Student: The target is a glutaredoxin family protein from Bacillales: MPDTKVTLYRADWCIHCRNVKSWLDENNIAYEFKNVDELENQDYLTDLKAQGIPFFDVKKKGTNTVQITGFNREQLMGAMQ

The starting minibinder is: DKEIEELFKIFLERMKNSKTFEEQKRLAIELAEKASRLLKEKRFREKIDYIREILKSDNDYAVSMAVLYFRRLVYDIREAARQ

Co-folded model of the target and the binder:
Amino acid sequence: MPDTKVTLYRADWCIHCRNVKSWLDENNIAYEFKNVDELENQDYLTDLKAQGIPFFDVKKKGTNTVQITGFNREQLMGAMQ
Amino acid sequence: DKEIEELFKIFLERMKNSKTFEEQKRLAIELAEKASRLLKEKRFREKIDYIREILKSDNDYAVSMAVLYFRRLVYDIREAARQ
Repeated sequence: MPDTKVTLYRADWCIHCRNVKSWLDENNIAYEFKNVDELENQDYLTDLKAQGIPFFDVKKKGTNTVQITGFNREQLMGAMQ
Repeated sequence: DKEIEELFKIFLERMKNSKTFEEQKRLAIELAEKASRLLKEKRFREKIDYIREILKSDNDYAVSMAVLYFRRLVYDIREAARQ
């Protein structure tokens, strides 16, 4: 039972997003996709002053959400521990 | 406003078919140049200038950031035209 929720903000036009799904699947990480082409999701990112996509919200139960810009495997694994 | 929306639509399709970040960056710069020639109002031109500055950076995520700001700009232009 995963204690961690990962929300991935991505889009089809994003080259840096293309390998993320495969990596999440290979590591048995549960995740939810959000399409930044939807204005609501785009507004969320711009309000946070996110530096781009892929962008990750990583939430462990009982902790604050950790936000990560870019496909950084070590940073993502660290946030899930 | 319809012209800028069409430009952005075409741009996104070309982005989806691109195989390299450099090609995507070139496409984004081209879009900003075309939009700059179409948009006369200072408030919109200032936003395009900011997008151009983002695209000059060495940030790996500059292209995605530019697209996010450009989509918002297109929405703002459409809303202004309806008002």

Tutor: The structures and binding effects here may be plausible, but all are computed rather than measured.

Student: The binder's Leu12 packs on target Trp13, its Tyr61 on target His16, Thr69 and Gly70, and its Tyr75 on target Leu39. Would you expect L12K+Y61F+Y75F to loosen its hold?

Tutor: No, the predicted hold is about the same, so we keep the starting design. Lys12 forms a salt bridge with target Asp37 while binder Arg71 loses its own, perhaps an even trade. Phe61 exchanges target His16 for Gln51 and Gly52, and Phe75 keeps the old contact.

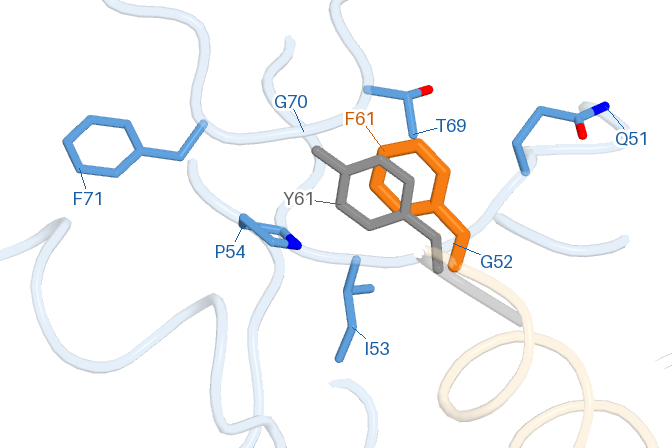
Y61F near target Gln51, Thr69 and Gly70, with the old side chain gray, the new one orange and target residues blue. Dashes in these pictures mark polar contacts in a single prediction; the discussion ignores those that don't recur across predictions.

Student: Binder Phe21, like Tyr61, rests against target His16. What happens with F21L+Y61F?

Tutor: Predicted binding barely moves, so neither is kept. Leu21 still reaches target His16, and Phe61 keeps Thr69 and Gly70, suggesting the tyrosine hydroxyl is dispensable.

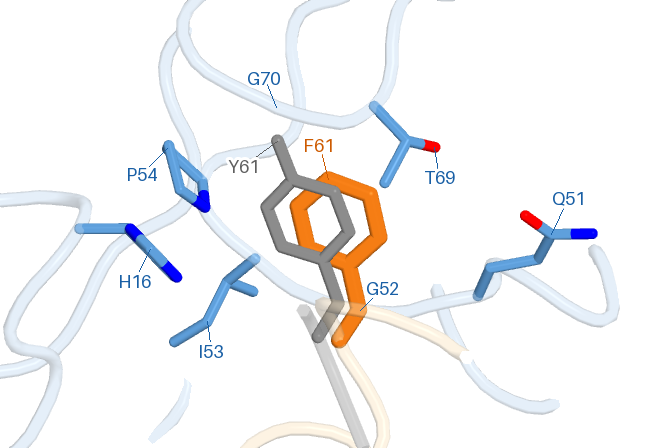
Y61F with target His16, Thr69 and Gly70.

Student: Binder Lys16 touches target Asp12 and Trp13, and Asp60 has a backbone hydrogen bond to target His16. Ser64 packs on target Trp13 and Ile53, hydrogen-bonding to the latter's backbone. Does K16E+D60S+S64I bind more tightly than the running best?

Tutor: No, less tightly by prediction, and no reliable pose emerges. Isoleucine lacks serine's hydroxyl, a possible cause, but the three mutations cannot be separated.

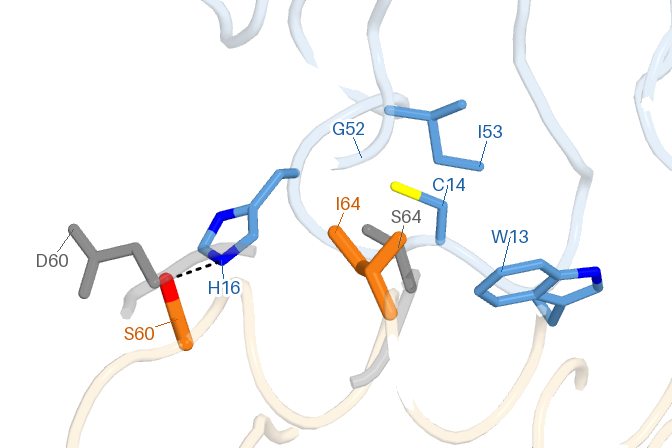
S64I and D60S with target Trp13, His16 and Ile53.

Student: Does S64T, at that same serine, impair binding?

Tutor: No, it improves predicted binding and becomes the running best. Thr64 retains the packing and hydrogen bond, binder Met65 gains target Ala50 and Gly52, and binder Asn59 bonds to target Gln51's backbone. The added methyl probably improves the fit without sacrificing the hydroxyl.

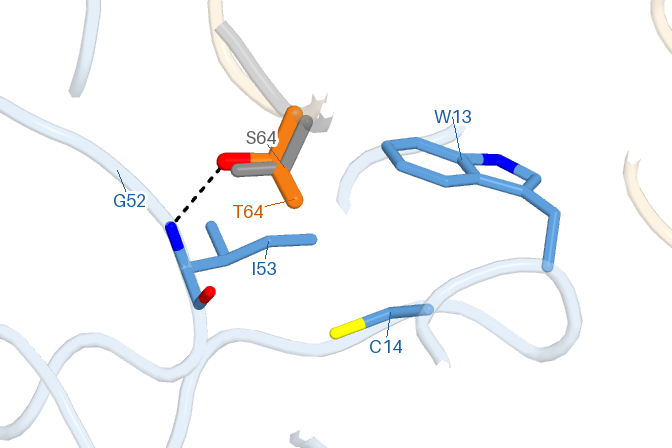
S64T with target Trp13 and Ile53.

Student: Binder Phe21 now touches target Ile15 and His16, and Tyr61 touches target His16 and Gly70. Does F21L+Y61W hurt or help?

Tutor: It hurts in the model. Both keep their partners, but the recent gains at binder Asn59 and Met65 vanish. F21L was tolerated in an earlier mutant, so tryptophan's bulk is the likelier cause.

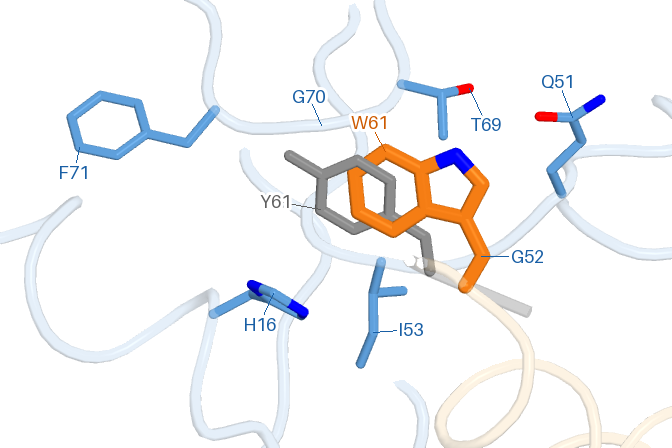
Y61W with target His16 and Gly70.

Student: Binder Thr20 grazes target Ile15, while Gln24 packs on it and hydrogen-bonds to target Trp13's backbone. Would you expect T20I+Q24R to loosen the hold?

Tutor: Yes, the computed hold loosens. Ile20 has no lasting contact, and Arg24 loses the hydrogen bond, only brushing target Ile15 and His16. A long, charged side chain may suit this largely nonpolar patch poorly.

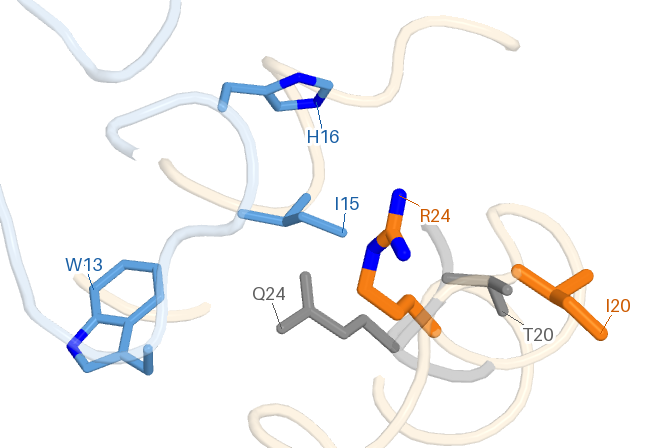
Q24R and T20I with target Trp13, Ile15 and His16.

Student: Binder Leu68 packs against target Trp13, Val36, Gln42 and Leu45, with a backbone hydrogen bond to Gln42. What happens with L68I?

Tutor: Little changes in the prediction, and leucine stays. Ile68 loses the hydrogen bond and target Leu45, but the remaining packing seems sufficient.

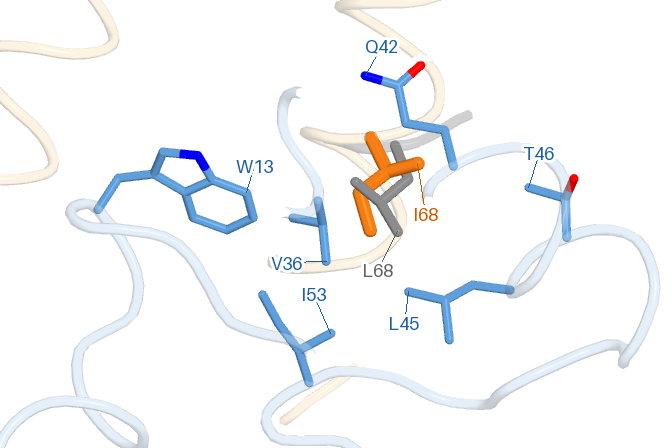
L68I with target Trp13, Val36, Gln42 and Leu45.

Student: Returning to that leucine and to Phe21, beside target Ile15 and His16, does F21P+L68A bind more tightly than the running best?

Tutor: No, it is predicted to bind less tightly. Pro21 keeps only target Ile15, and Ala68 hardly reaches target Gln42. Alanine is probably too small, and proline may also disturb the binder's second helix.

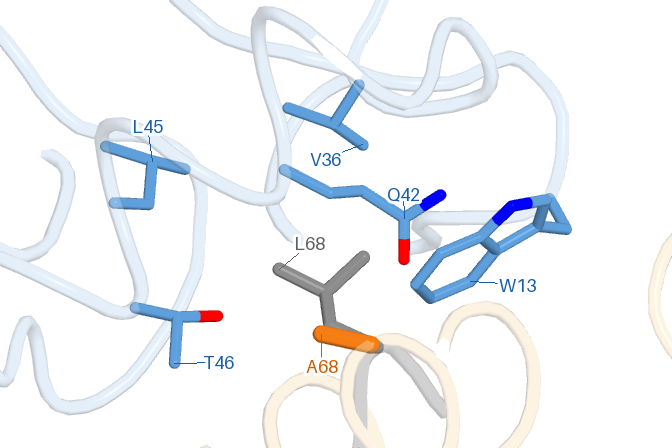
L68A with target Trp13, Val36 and Gln42.

Student: Binder Arg71 packs on target Leu39, salt-bridges Asp37 and hydrogen-bonds to Gln42. Phe21 and Thr64 sit as before. Does F21W+T64V+R71K impair binding?

Tutor: Yes, predicted binding is severely impaired, with no trustworthy pose. Valine resembles threonine but lacks the hydroxyl, echoing the mutant containing S64I, though either companion mutation could contribute.

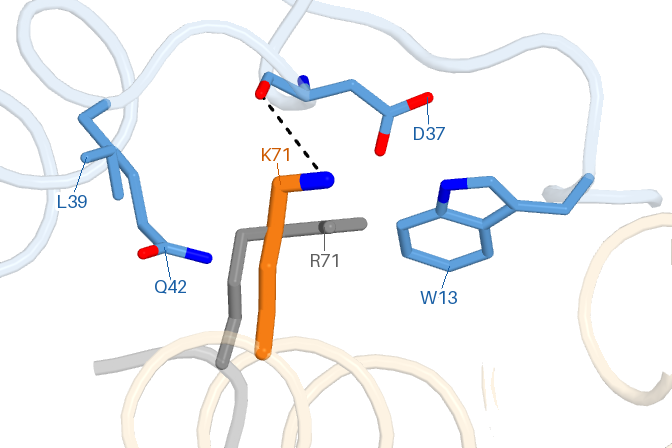
R71K with target Asp37, Leu39 and Gln42.

Student: Binder Thr20 skims target Ile15, Ala62 skims target Gln51, and Leu68 still lies against target Trp13, Val36, Gln42 and Leu45. Does T20S+A62R+L68V hurt or help?

Tutor: It helps in the model, and all three carry forward. Ser20 remains peripheral, and Val68 keeps target Trp13 and Gln42. Arg62 packs on target Gln51 and hydrogen-bonds to it, including backbone to backbone. That may drive the gain, although no mutant isolates it.

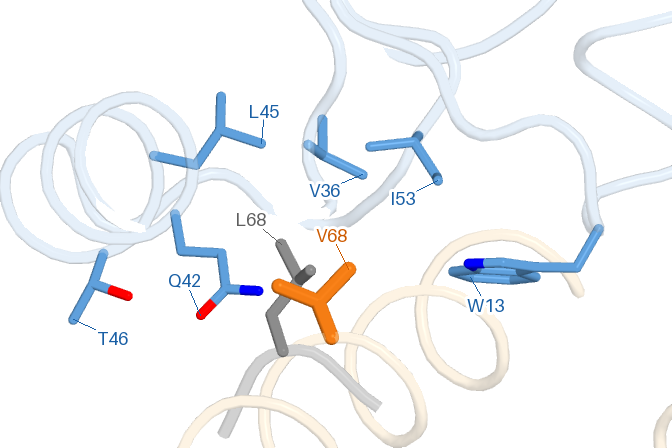
L68V with target Trp13, Val36, Gln42 and Leu45.

Student: Binder Lys16 now touches target Trp13 and has a backbone hydrogen bond to Arg18. Arg71 salt-bridges target Asp37 and packs on Gln42. Would you expect K16E+R71H to loosen the hold?

Tutor: No, the predicted hold tightens, giving a new running best. Glu16 keeps only target Trp13, while His71 packs on and hydrogen-bonds to both target Asp37 and Gln42. A compact polar ring apparently can replace the salt bridge.

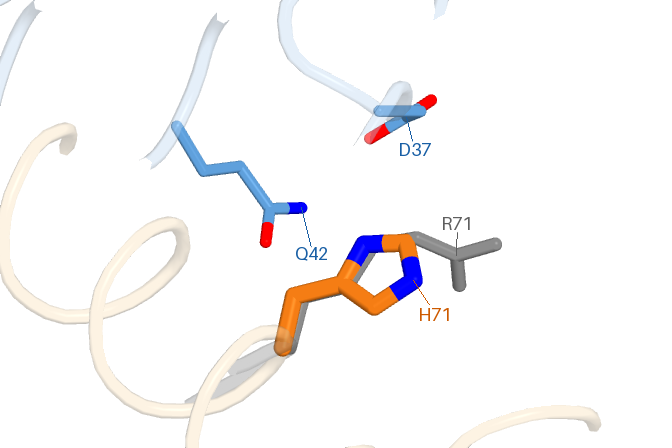
R71H with target Asp37 and Gln42.

Student: Binder Phe21 and Asp60 both contact target His16, Phe21 also touches Ile15, and Gln24 still bonds to target Trp13's backbone. What happens with F21V+Q24F+D60S?

Tutor: Predicted binding improves, and all three are adopted. Val21 and Ser60 preserve the old contacts. Phe24 gives up the hydrogen bond but covers target Trp13, Cys14 and Ile15, plausibly a good match for a nonpolar ring. The gain comes despite binder Glu16 approaching the like-charged target Asp12.

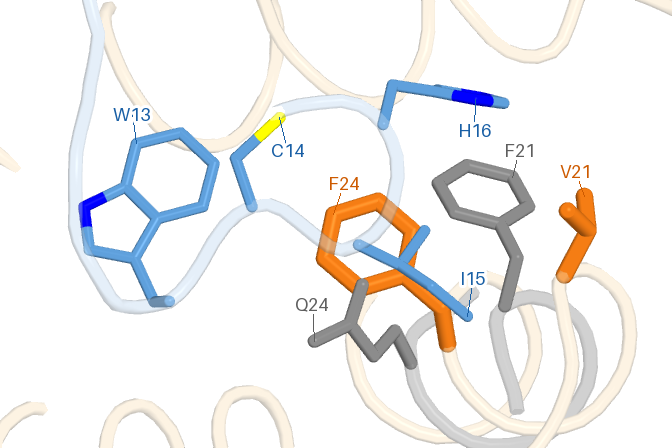
Q24F and F21V with target Trp13, Cys14, Ile15 and His16.

Student: Binder Glu6 and Leu7 make no sustained target contact, and Asn17 just brushes target Arg18. Does E6R+L7I+N17K bind more tightly than the running best?

Tutor: No, about as tightly in the model, so none is kept. Their contacts are unchanged, probably because they lie outside the main interface.

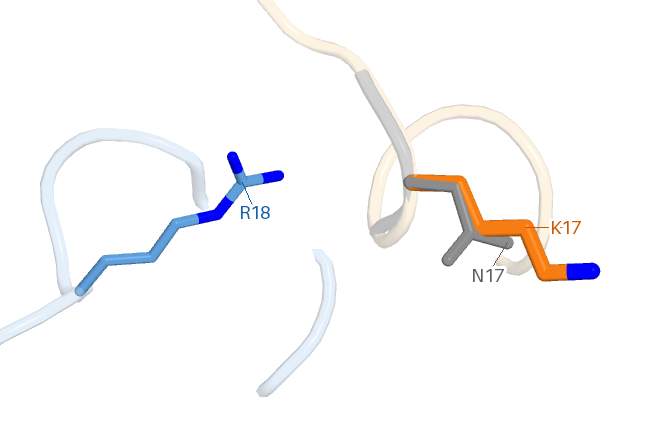
N17K with target Arg18.

Student: Binder Lys19 grazes target Ile15, Phe24 covers target Trp13, Cys14 and Ile15, and Tyr69 packs on target Thr46. Does K19D+F24Y+Y69H impair binding?

Tutor: Yes, the predicted loss is large. Asp19 stays marginal, Tyr24 bonds to target Trp13's backbone but loses Cys14, and His69 scarcely reaches target Thr46. Binder Thr64 also leaves target Trp13, so poorer packing may be responsible.

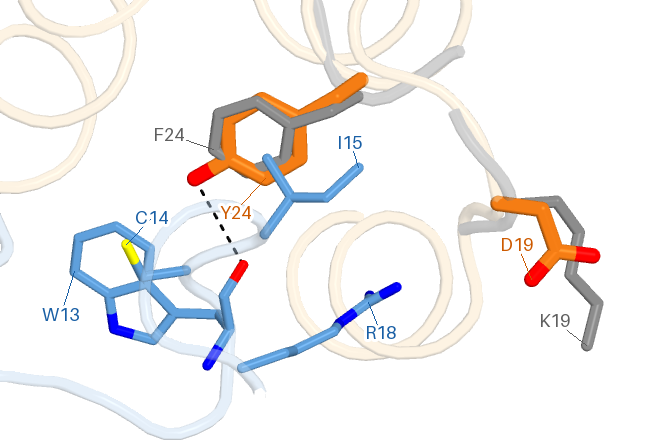
F24Y and K19D with target Trp13, Cys14, Ile15 and Arg18.

Student: Binder Ala35, in the second helix, has no steady contact with the target. Does A35I hurt or help?

Tutor: It hurts predicted binding greatly. Ile35 makes no steady contact either, yet binder Leu12 loses target Trp13 and binder Met15 its bond to target Arg18. Direct contacts offer no explanation; the extra bulk might disturb the binder's own helix packing.

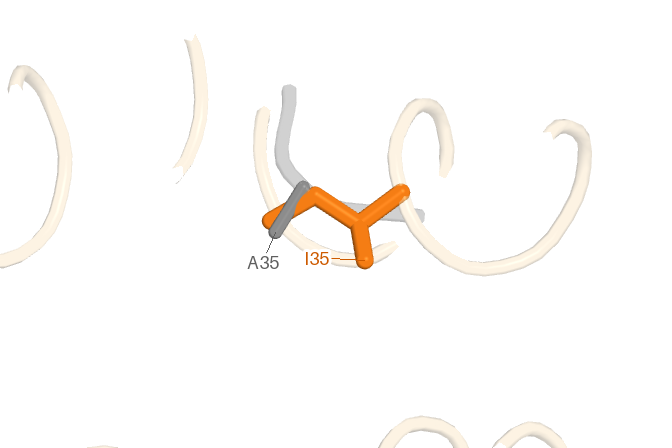
A35I, with no target residue near enough to draw.

Student: Binder Glu41 sits in a loop without lasting target contact, and Tyr75 rests on target Leu39. Would you expect E41H+Y75H to loosen the hold?

Tutor: No, the computed hold is roughly unchanged, and the running best stands. His41 stays clear and His75 keeps target Leu39, suggesting various rings serve there.

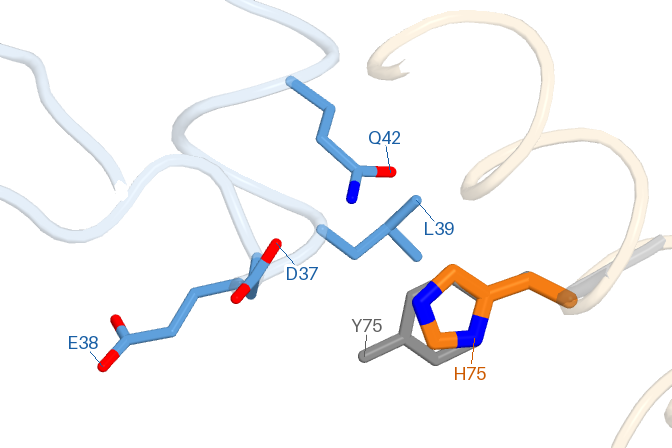
Y75H with target Leu39 and Gln42.

Student: Binder Met65 lies along target Ala50, Gln51 and Gly52. What happens with M65F?

Tutor: Predicted binding gets much weaker. Phe65 keeps only target Gly52, while binder Thr64, Tyr69 and His71 each lose an interaction. A rigid ring probably cannot follow this loop as flexible methionine does.

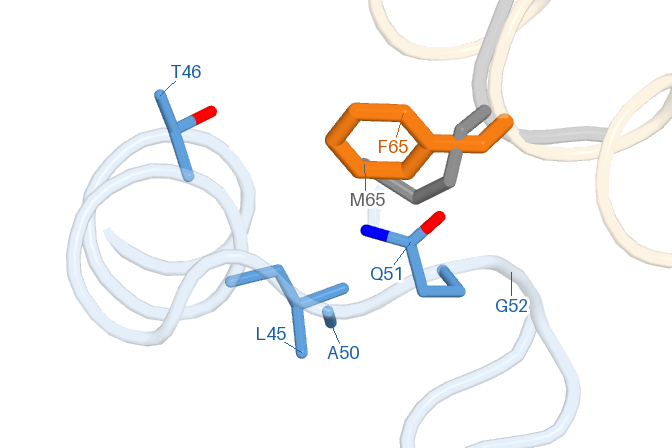
M65F with target Ala50, Gln51 and Gly52.

Student: Which design is best overall?

Tutor: The one carrying K16E+T20S+F21V+Q24F+D60S+A62R+T64 in place of Ser64, together with L68V+R71H. It has a confidently modelled interface and far better predicted binding than the start: DKEIEELFKIFLERMENSKSVEEFKRLAIELAEKASRLLKEKRFREKIDYIREILKSDNSYRVTMAVVYFHRLVYDIREAARQ

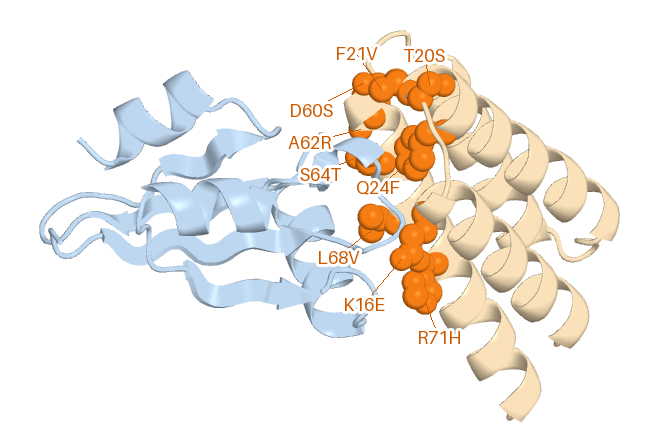
The final complex, target pale blue and binder pale orange, with side chains that differ from the start as orange spheres.

Student: What does this target want from a binder?

Tutor: The predictions favor nonpolar packing around target Trp13, Cys14 and Ile15, supplied by binder Leu12, Val21, Phe24, Val67 and Val68. Binder position 64 does best with threonine, which packs while hydrogen-bonding to target Ile53's backbone, and position 65 with flexible methionine.

They also favor polar partners nearby: binder Ser60 for target His16, Arg62 for target Gln51, and His71 for target Asp37 and Gln42. These arrived alongside other mutations, so their individual worth is uncertain.

They argue against extra bulk at binder positions 35 and 65. More tentatively, avoid losing the hydroxyl at 64, tryptophan at 61, arginine at 24, and shrinking 68 to alanine.